Designing a nanobody against Corynebacterium Fic

A tyrosine sits near the end of our target's last helix, offering a ring to lean on and a hydroxyl to hydrogen-bond with. The target is the cell filamentation protein Fic from Corynebacterium, and the binder is a nanobody. Every structure and binding outcome here is computed, not measured.

Here is the target: MGFPSLSGEQLLIIADVFCAEYDVDVADFSALYAAASVTRAQFSGIRVHTPDTVGPALAATIIKLAPLTDRNAEFSEQVLLVYQAYLELFG

And here is the starting nanobody: EVQLVESGGGLVQPGGSLTLSCAASGFITILFFMAWYRQAPGKKRELVAGINVVGTTKYADSVKGRFTISRDNAKNSVYLQMNSLRAEDTAVYYCAALALNTRRAGFFTYWGQGTLVTVSS

Folding the sequences together gives this model.
Amino acid sequence: MGFPSLSGEQLLIIADVFCAEYDVDVADFSALYAAASVTRAQFSGIRVHTPDTVGPALAATIIKLAPLTDRNAEFSEQVLLVYQAYLELFG
Amino acid sequence: EVQLVESGGGLVQPGGSLTLSCAASGFITILFFMAWYRQAPGKKRELVAGINVVGTTKYADSVKGRFTISRDNAKNSVYLQMNSLRAEDTAVYYCAALALNTRRAGFFTYWGQGTLVTVSS
């Protein structure tokens, strides 16, 4: 596929910044890395998401997995904005 | 605020080399992604090369094997080594960055004002 994924390390960088700003913590690092893997998700070698669906799917997964101690909805919105900007620059 | 300042542009003969530099300054916590774009007269701005926070690079097909992007996180800087320059590489080169601004919450895209590269005999 012709669009970049977001690694767990990249998502952790965003999370660390968000957590410092909002005075919250990462509660579940595995959930954070699992959420990032949504951007690489494949079924039988075919990527599940398109450039149009991948950002919203990542945001929804963050809300479901709740990797932070609090403010996971706000975190998901920030991640979506960052990832969408990332897609535009790489696209 | 965050500012990107490009340098290193100029006039060079075909087959020559130039190194472009871009330094980011201001209220920066982290530079998530940095890139070089170029725009020739009458054409759309196009991505030349990009590099993300973990060092993964991307290049336009037209520059692969000739251009190399690198970054120095300690200096908040990105560099573009341009070798084997051709007339079609003539353009204004812009630095862009997706960065966290310590004064404002969230990530924003910043652009430099550009530096001109002319490849002419």

Numbering runs sequentially along each chain, with no antibody scheme. Our tyrosine is target Y86, and the nanobody initially surrounds it with all three binding loops: F32 and F33 from CDR1, N52 from CDR2 and L98 from CDR3. A script chooses mutations in the nanobody, and each design is built on and compared with the best so far, which we'll call the baseline.

1. The F32Q+F107G design's predicted affinity decreases. In the baseline, F32 touches target L6, Q10, I14, V82 and Y86, while F107 in CDR3 shares I14 and V82. The mutant cannot be placed reliably. Removing both rings probably uncovers a greasy patch, though we can't apportion the loss.

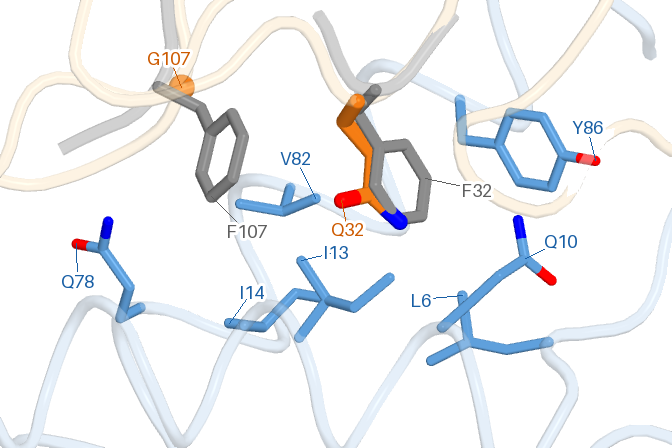
F32Q+F107G near target I14, V82 and Y86, with old side chains gray, new ones orange and target residues blue. Throughout, dashed lines are the polar contacts of just the one model drawn; the text counts only contacts that most of the models share.

2. V53F, against the baseline, is predicted to bind worse. This CDR2 valine rests against target I13, and with phenylalanine there, no dependable complex emerges. Both side chains are hydrophobic, so size or shape is the likely problem.

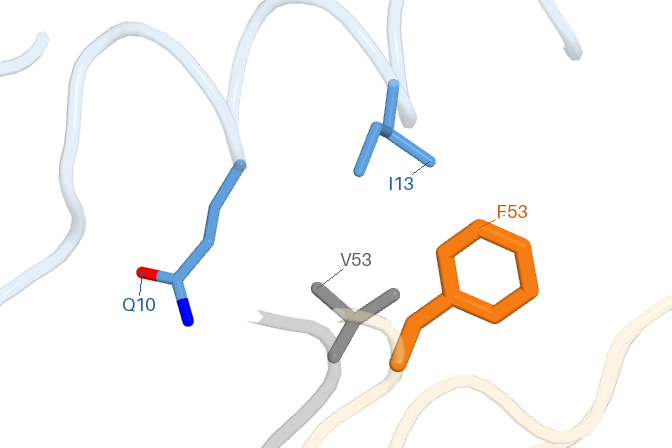
V53F beside target Q10 and I13.

3. If you make N52F+L98V, predicted binding goes down. N52 lies against target Y86 and hydrogen-bonds to it, while L98 touches target A85 and Y86. Phenylalanine cannot make that bond and valine has less reach, but the new arrangement is too uncertain to say which matters.

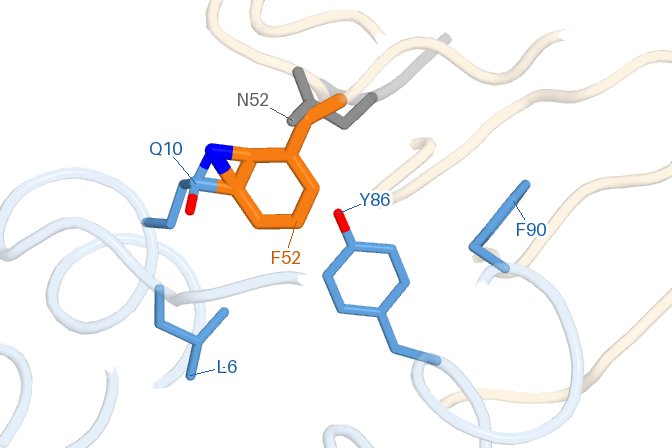
N52F among target L6, Q10, Y86 and F90.

4. The predicted effect of K58N is a large improvement, and it becomes the baseline. The CDR2 lysine touches target F90 and hydrogen-bonds to its backbone. Asparagine keeps the contact without the bond. A shorter, uncharged side chain may suit this spot, but the contacts don't explain the gain.

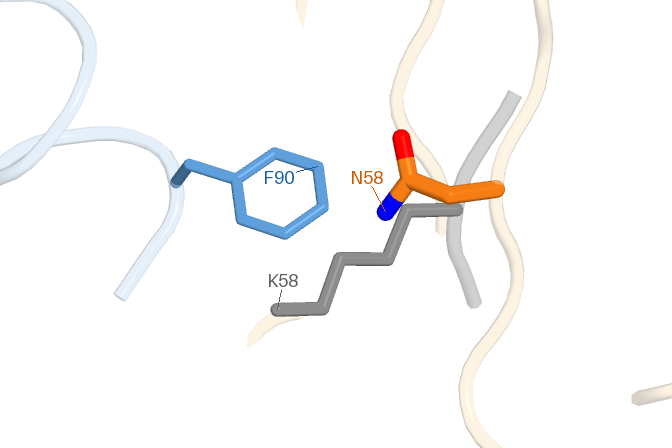
K58N beside target F90.

5. The F33A+R104G design's predicted affinity increases greatly, so we carry both mutations forward. A33 still meets target Y86 and F90 but gives up target L89, which also trades binder T109 for binder A35. Binder F32 gains target I13, and N52 settles against target Y86. In CDR3, R104 has no stable partner, whereas G104 grazes target E21. Less bulk may let the nanobody seat more closely, though neither mutation can take the credit alone.

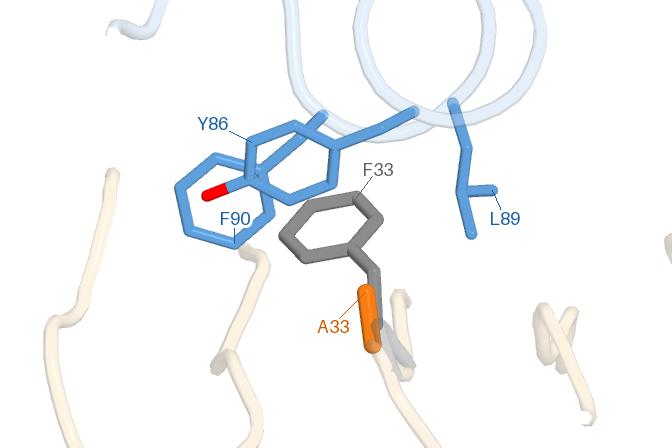
F33A with target Y86, L89 and F90.

6. N101G+F107Y comes out equivalent in predicted binding, and the baseline stays. Position 101, in CDR3, only brushes target V17 with either residue. Y107 keeps the phenylalanine's contacts with target L81, V82 and A85 but misses Q78, and binder T102 leaves target V17. Together these shifts seem to cost little.

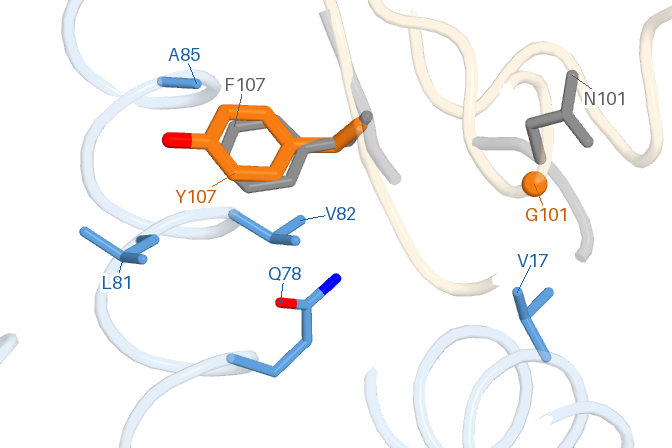
N101G+F107Y with target V17, Q78, L81, V82 and A85.

7. If you make T102S, predicted binding goes down sharply. This CDR3 threonine leans on target V17, while serine finds no lasting contact. Binder L100 also loses target I14 and V82, and binder A105 loses target E21. We have removed just one methyl group, which suggests that threonine's branch helps position much of the loop.

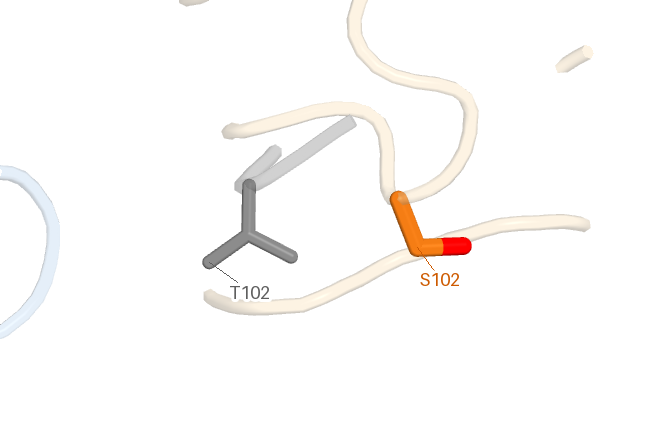
T102S, with the old binder laid onto the new pose.

8. The predicted effect of F32L+N58L is a large reduction in binding. In this baseline, F32 spans target L6, Q10, I13, I14 and Y86, and N58 both touches target F90 and hydrogen-bonds to its backbone. The mutant has no trustworthy placement. Leucine offers neither a broad ring nor a polar tip, so either mutation could be responsible.

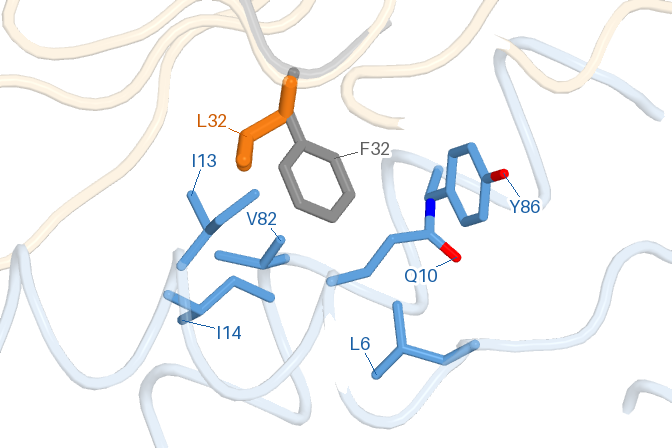
F32L among target L6, Q10, I13, I14, V82 and Y86.

9. With F107Y alone, predicted affinity is maintained, and we keep the baseline. Again the ring covers target L81, V82 and A85 and lets go of Q78. The added hydroxyl appears to be tolerated without bringing any benefit.

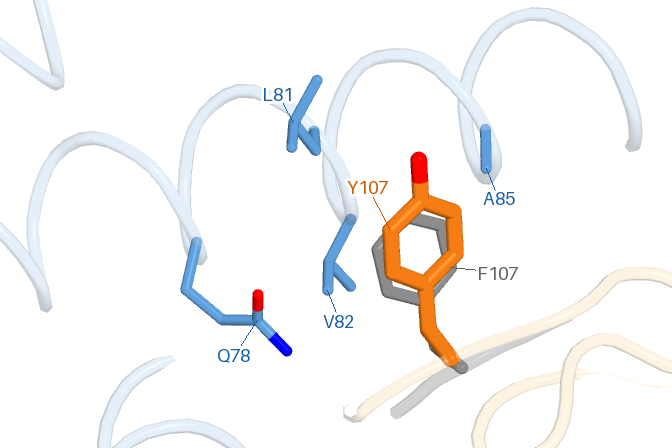
F107Y with target Q78, L81, V82 and A85.

10. N52T is computed to bind about as well as the baseline and isn't adopted. Threonine stays against target Y86 and F90 but loses the hydrogen bond to Y86, while binder F107 slips off target Q78. That bond looks dispensable, at least when a small side chain preserves the packing.

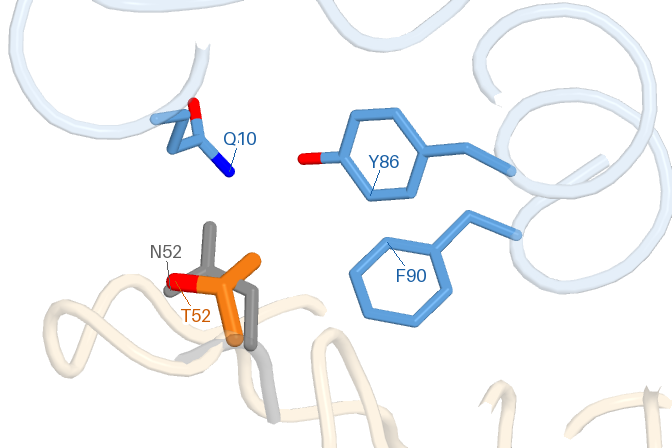
N52T with target Q10, Y86 and F90.

11. If you make N101F+G106S, predicted binding goes up, and both CDR3 mutations join the baseline. Position 101 skims target V17 before and after, and S106 loses glycine's faint contact with target Q78. Elsewhere, binder T102 moves from target V17 to A20 and E21, binder L100 leaves V17 too, and binder A35 replaces N52 against target F90. The benefit may therefore be indirect, through the shape of the loop.

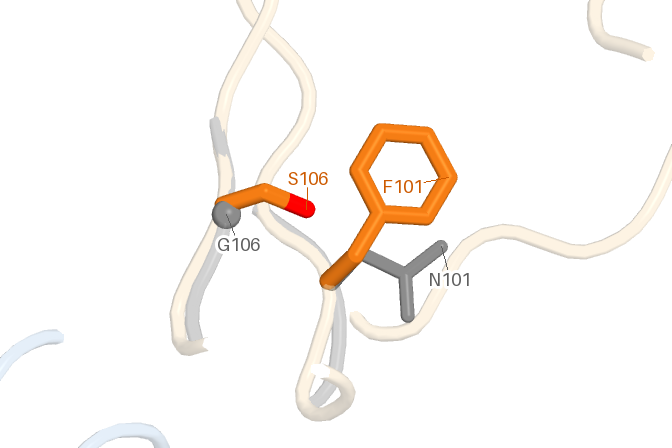
N101F+G106S in close-up.

12. The effect of F101D+F107H is a reduction in predicted binding. D101 still just grazes target V17, but H107 loses the hold on target L81, V82 and A85. Binder F108 picks up the first two, and L100 regains target V17. Meanwhile T102 leaves target A20, and backbone hydrogen bonds from G104 to target Y22 and from A105 to target Q78 disappear. Histidine may be too polar here, though the new charge at 101 could contribute.

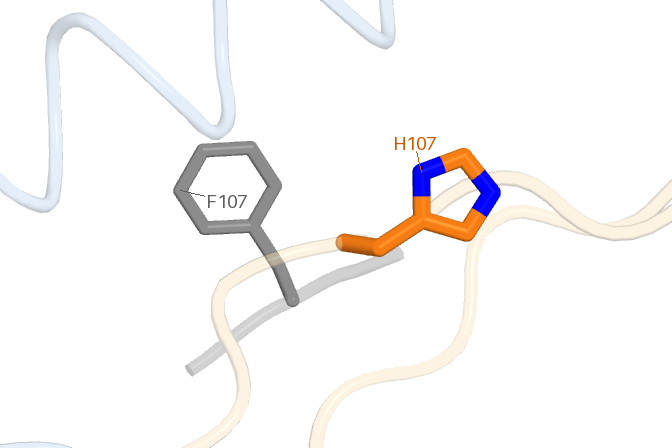
F107H, with the old binder laid onto the new pose.

13. The L100W design's predicted affinity decreases steeply. This CDR3 leucine nestles between target I14 and V82. Tryptophan keeps both and adds V17, and framework Y37 gains packing against target L89. However, binder F32 loses target I13, and T102 loses target A20 and E21. The big ring seems to make its contacts at its neighbours' expense.

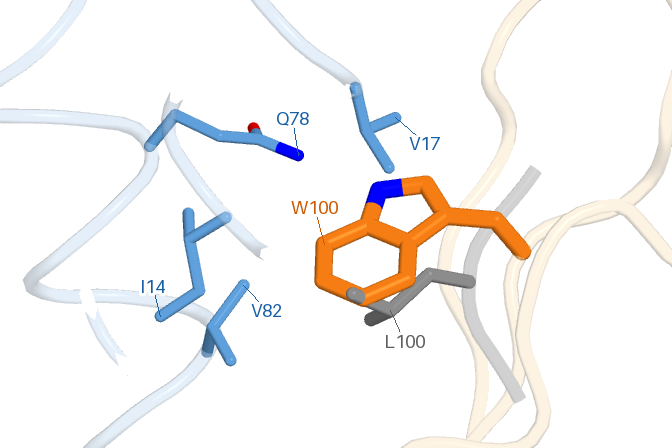
L100W among target I14, V17, Q78 and V82.

14. A96F+A105K is predicted to bind far worse than the baseline. At the base of CDR3, F96 firms up a marginal contact with target L89, but binder A35 loses that same partner. A105 sits against target F18 and Y22, with its backbone bonded to target Q78, whereas K105 merely brushes Q78. Binder L100 gains target V17, while F32 loses target I13 and T102 loses target A20. Both alanines plausibly occupy tight spaces.

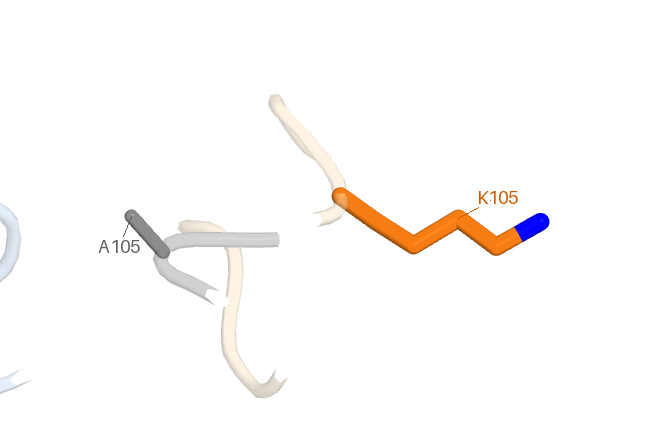
A105K, with the old binder laid onto the new pose.

15. If you make I30S+G104R, predicted binding drops a long way. I30 in CDR1 covers target I13, and the G104 backbone hydrogen-bonds to target E21 and Y22. The mutant gives no reliable complex to inspect. Serine sheds hydrophobic surface, and restoring arginine may disfavor a turn that glycine allows, but we can't separate the two.

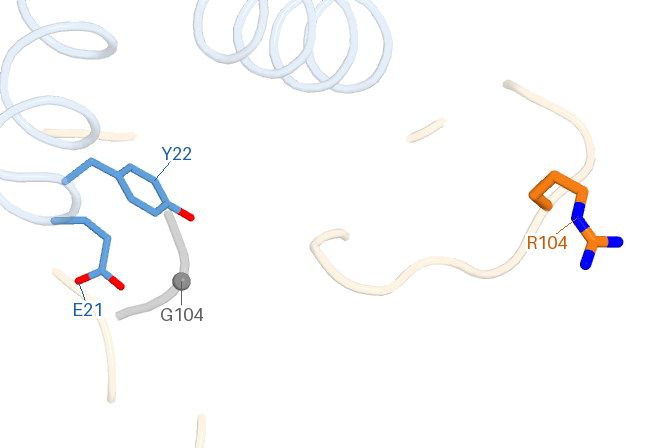
G104R near target E21 and Y22, with the variant laid onto the earlier design's pose.

16. The effect of F107M, judged against the baseline, is weaker predicted binding. Methionine reaches the same target residues, L81, V82 and A85, so its partners don't explain the loss. Since tyrosine is tolerated here, a rigid six-membered ring may fit this surface better than a flexible chain.

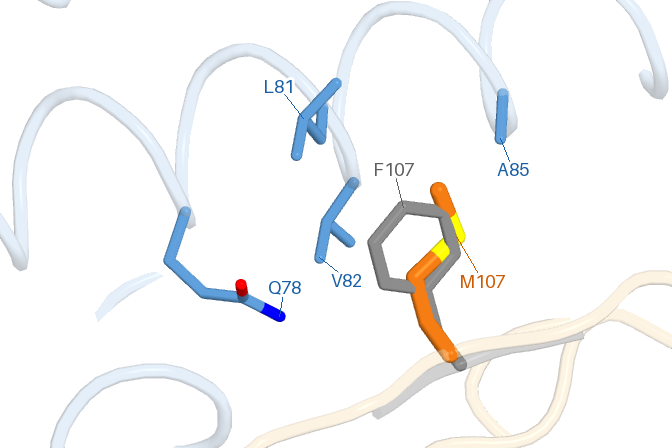
F107M with target Q78, L81, V82 and A85.

17. The L100H design's predicted affinity decreases greatly. Histidine gives up target I14 and V82 for V17. Binder T102 loses target A20 and E21, and G104 loses its bond to target Y22. A new hydrogen bond from Y37 to the target's E88 backbone and a contact from F107 to target V17 don't compensate. Taken with tryptophan, this suggests that leucine's shape and oiliness both matter.

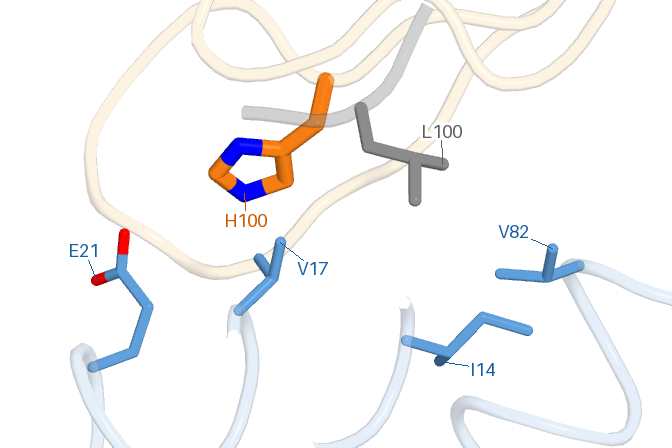
L100H among target I14, V17, E21 and V82.

18. T29W+L98S comes out far worse in predicted binding. T29 in CDR1 hardly reaches target V17, while L98 lies against target A85 and Y86. Where the mutant sits is uncertain. Serine probably leaves that hydrophobic surface uncovered, although the bulky tryptophan could also interfere.

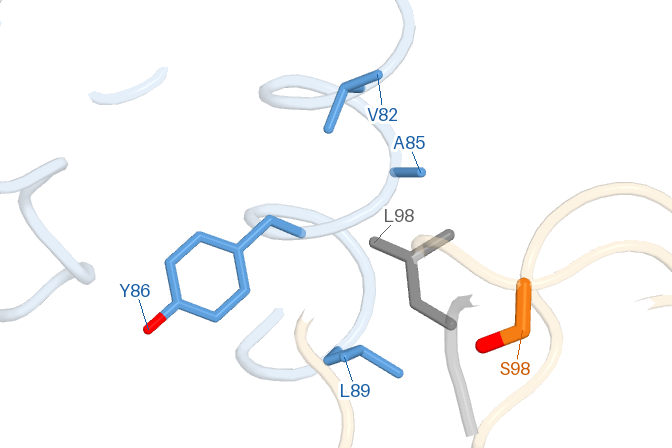
L98S with target V82, A85, Y86 and L89.

19. If you make I30T, predicted binding stays put, and so does the baseline. Threonine keeps isoleucine's contact with target I13, and binder L100 gains target V17. A smaller branched side chain seems sufficient here.

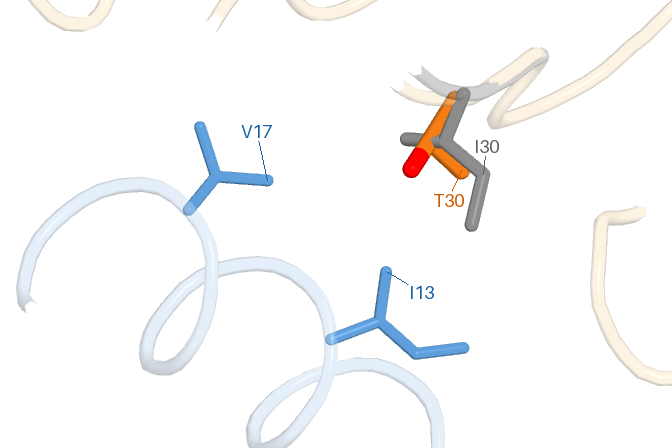
I30T beside target I13 and V17.

The best design overall is number 11, carrying F33A+K58N+N101F+R104G+G106S. It is predicted to bind far better than the start, and its interface is modelled with confidence.

Here is its sequence: EVQLVESGGGLVQPGGSLTLSCAASGFITILFAMAWYRQAPGKKRELVAGINVVGTTNYADSVKGRFTISRDNAKNSVYLQMNSLRAEDTAVYYCAALALFTRGASFFTYWGQGTLVTVSS

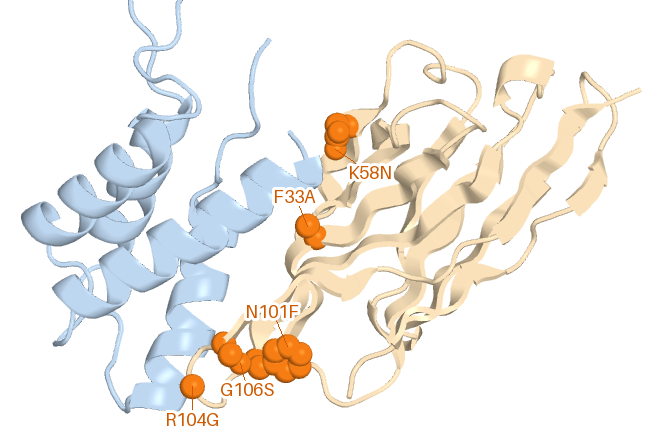
The final complex, with the target pale blue, the binder pale orange and side chains that differ from the start as orange spheres.

So what does this target want? The predictions favor hydrophobic cover across its helices: binder F32 over the patch around target I14 and Y86, L98 against target A85 and Y86, L100 between target I14 and V82, and phenylalanine or tyrosine at 107 over target L81, V82 and A85. Single mutations support the choices at 100 and 107, while the evidence for 32 and 98 comes only from pairs.

Around that core, they favor compact residues. Binder A33 and A35 lie against the end of the target's last helix, and N58 is preferred to lysine, although it makes no steady contact in the final complex. In CDR3, T102 appears to steady the loop, while G104 and A105 bring the backbone within bonding reach of target E21, Y22 and Q78. Binder positions 30 and 52 each accept threonine.

The predictions argue against large rings at binder positions 53 and 100, histidine at 100, serine at 102 and methionine at 107. Less certainly, they discourage histidine at 107 and long, charged side chains at 104 and 105. Above all, they favor side chains that fit their own patch while leaving their neighbours in place.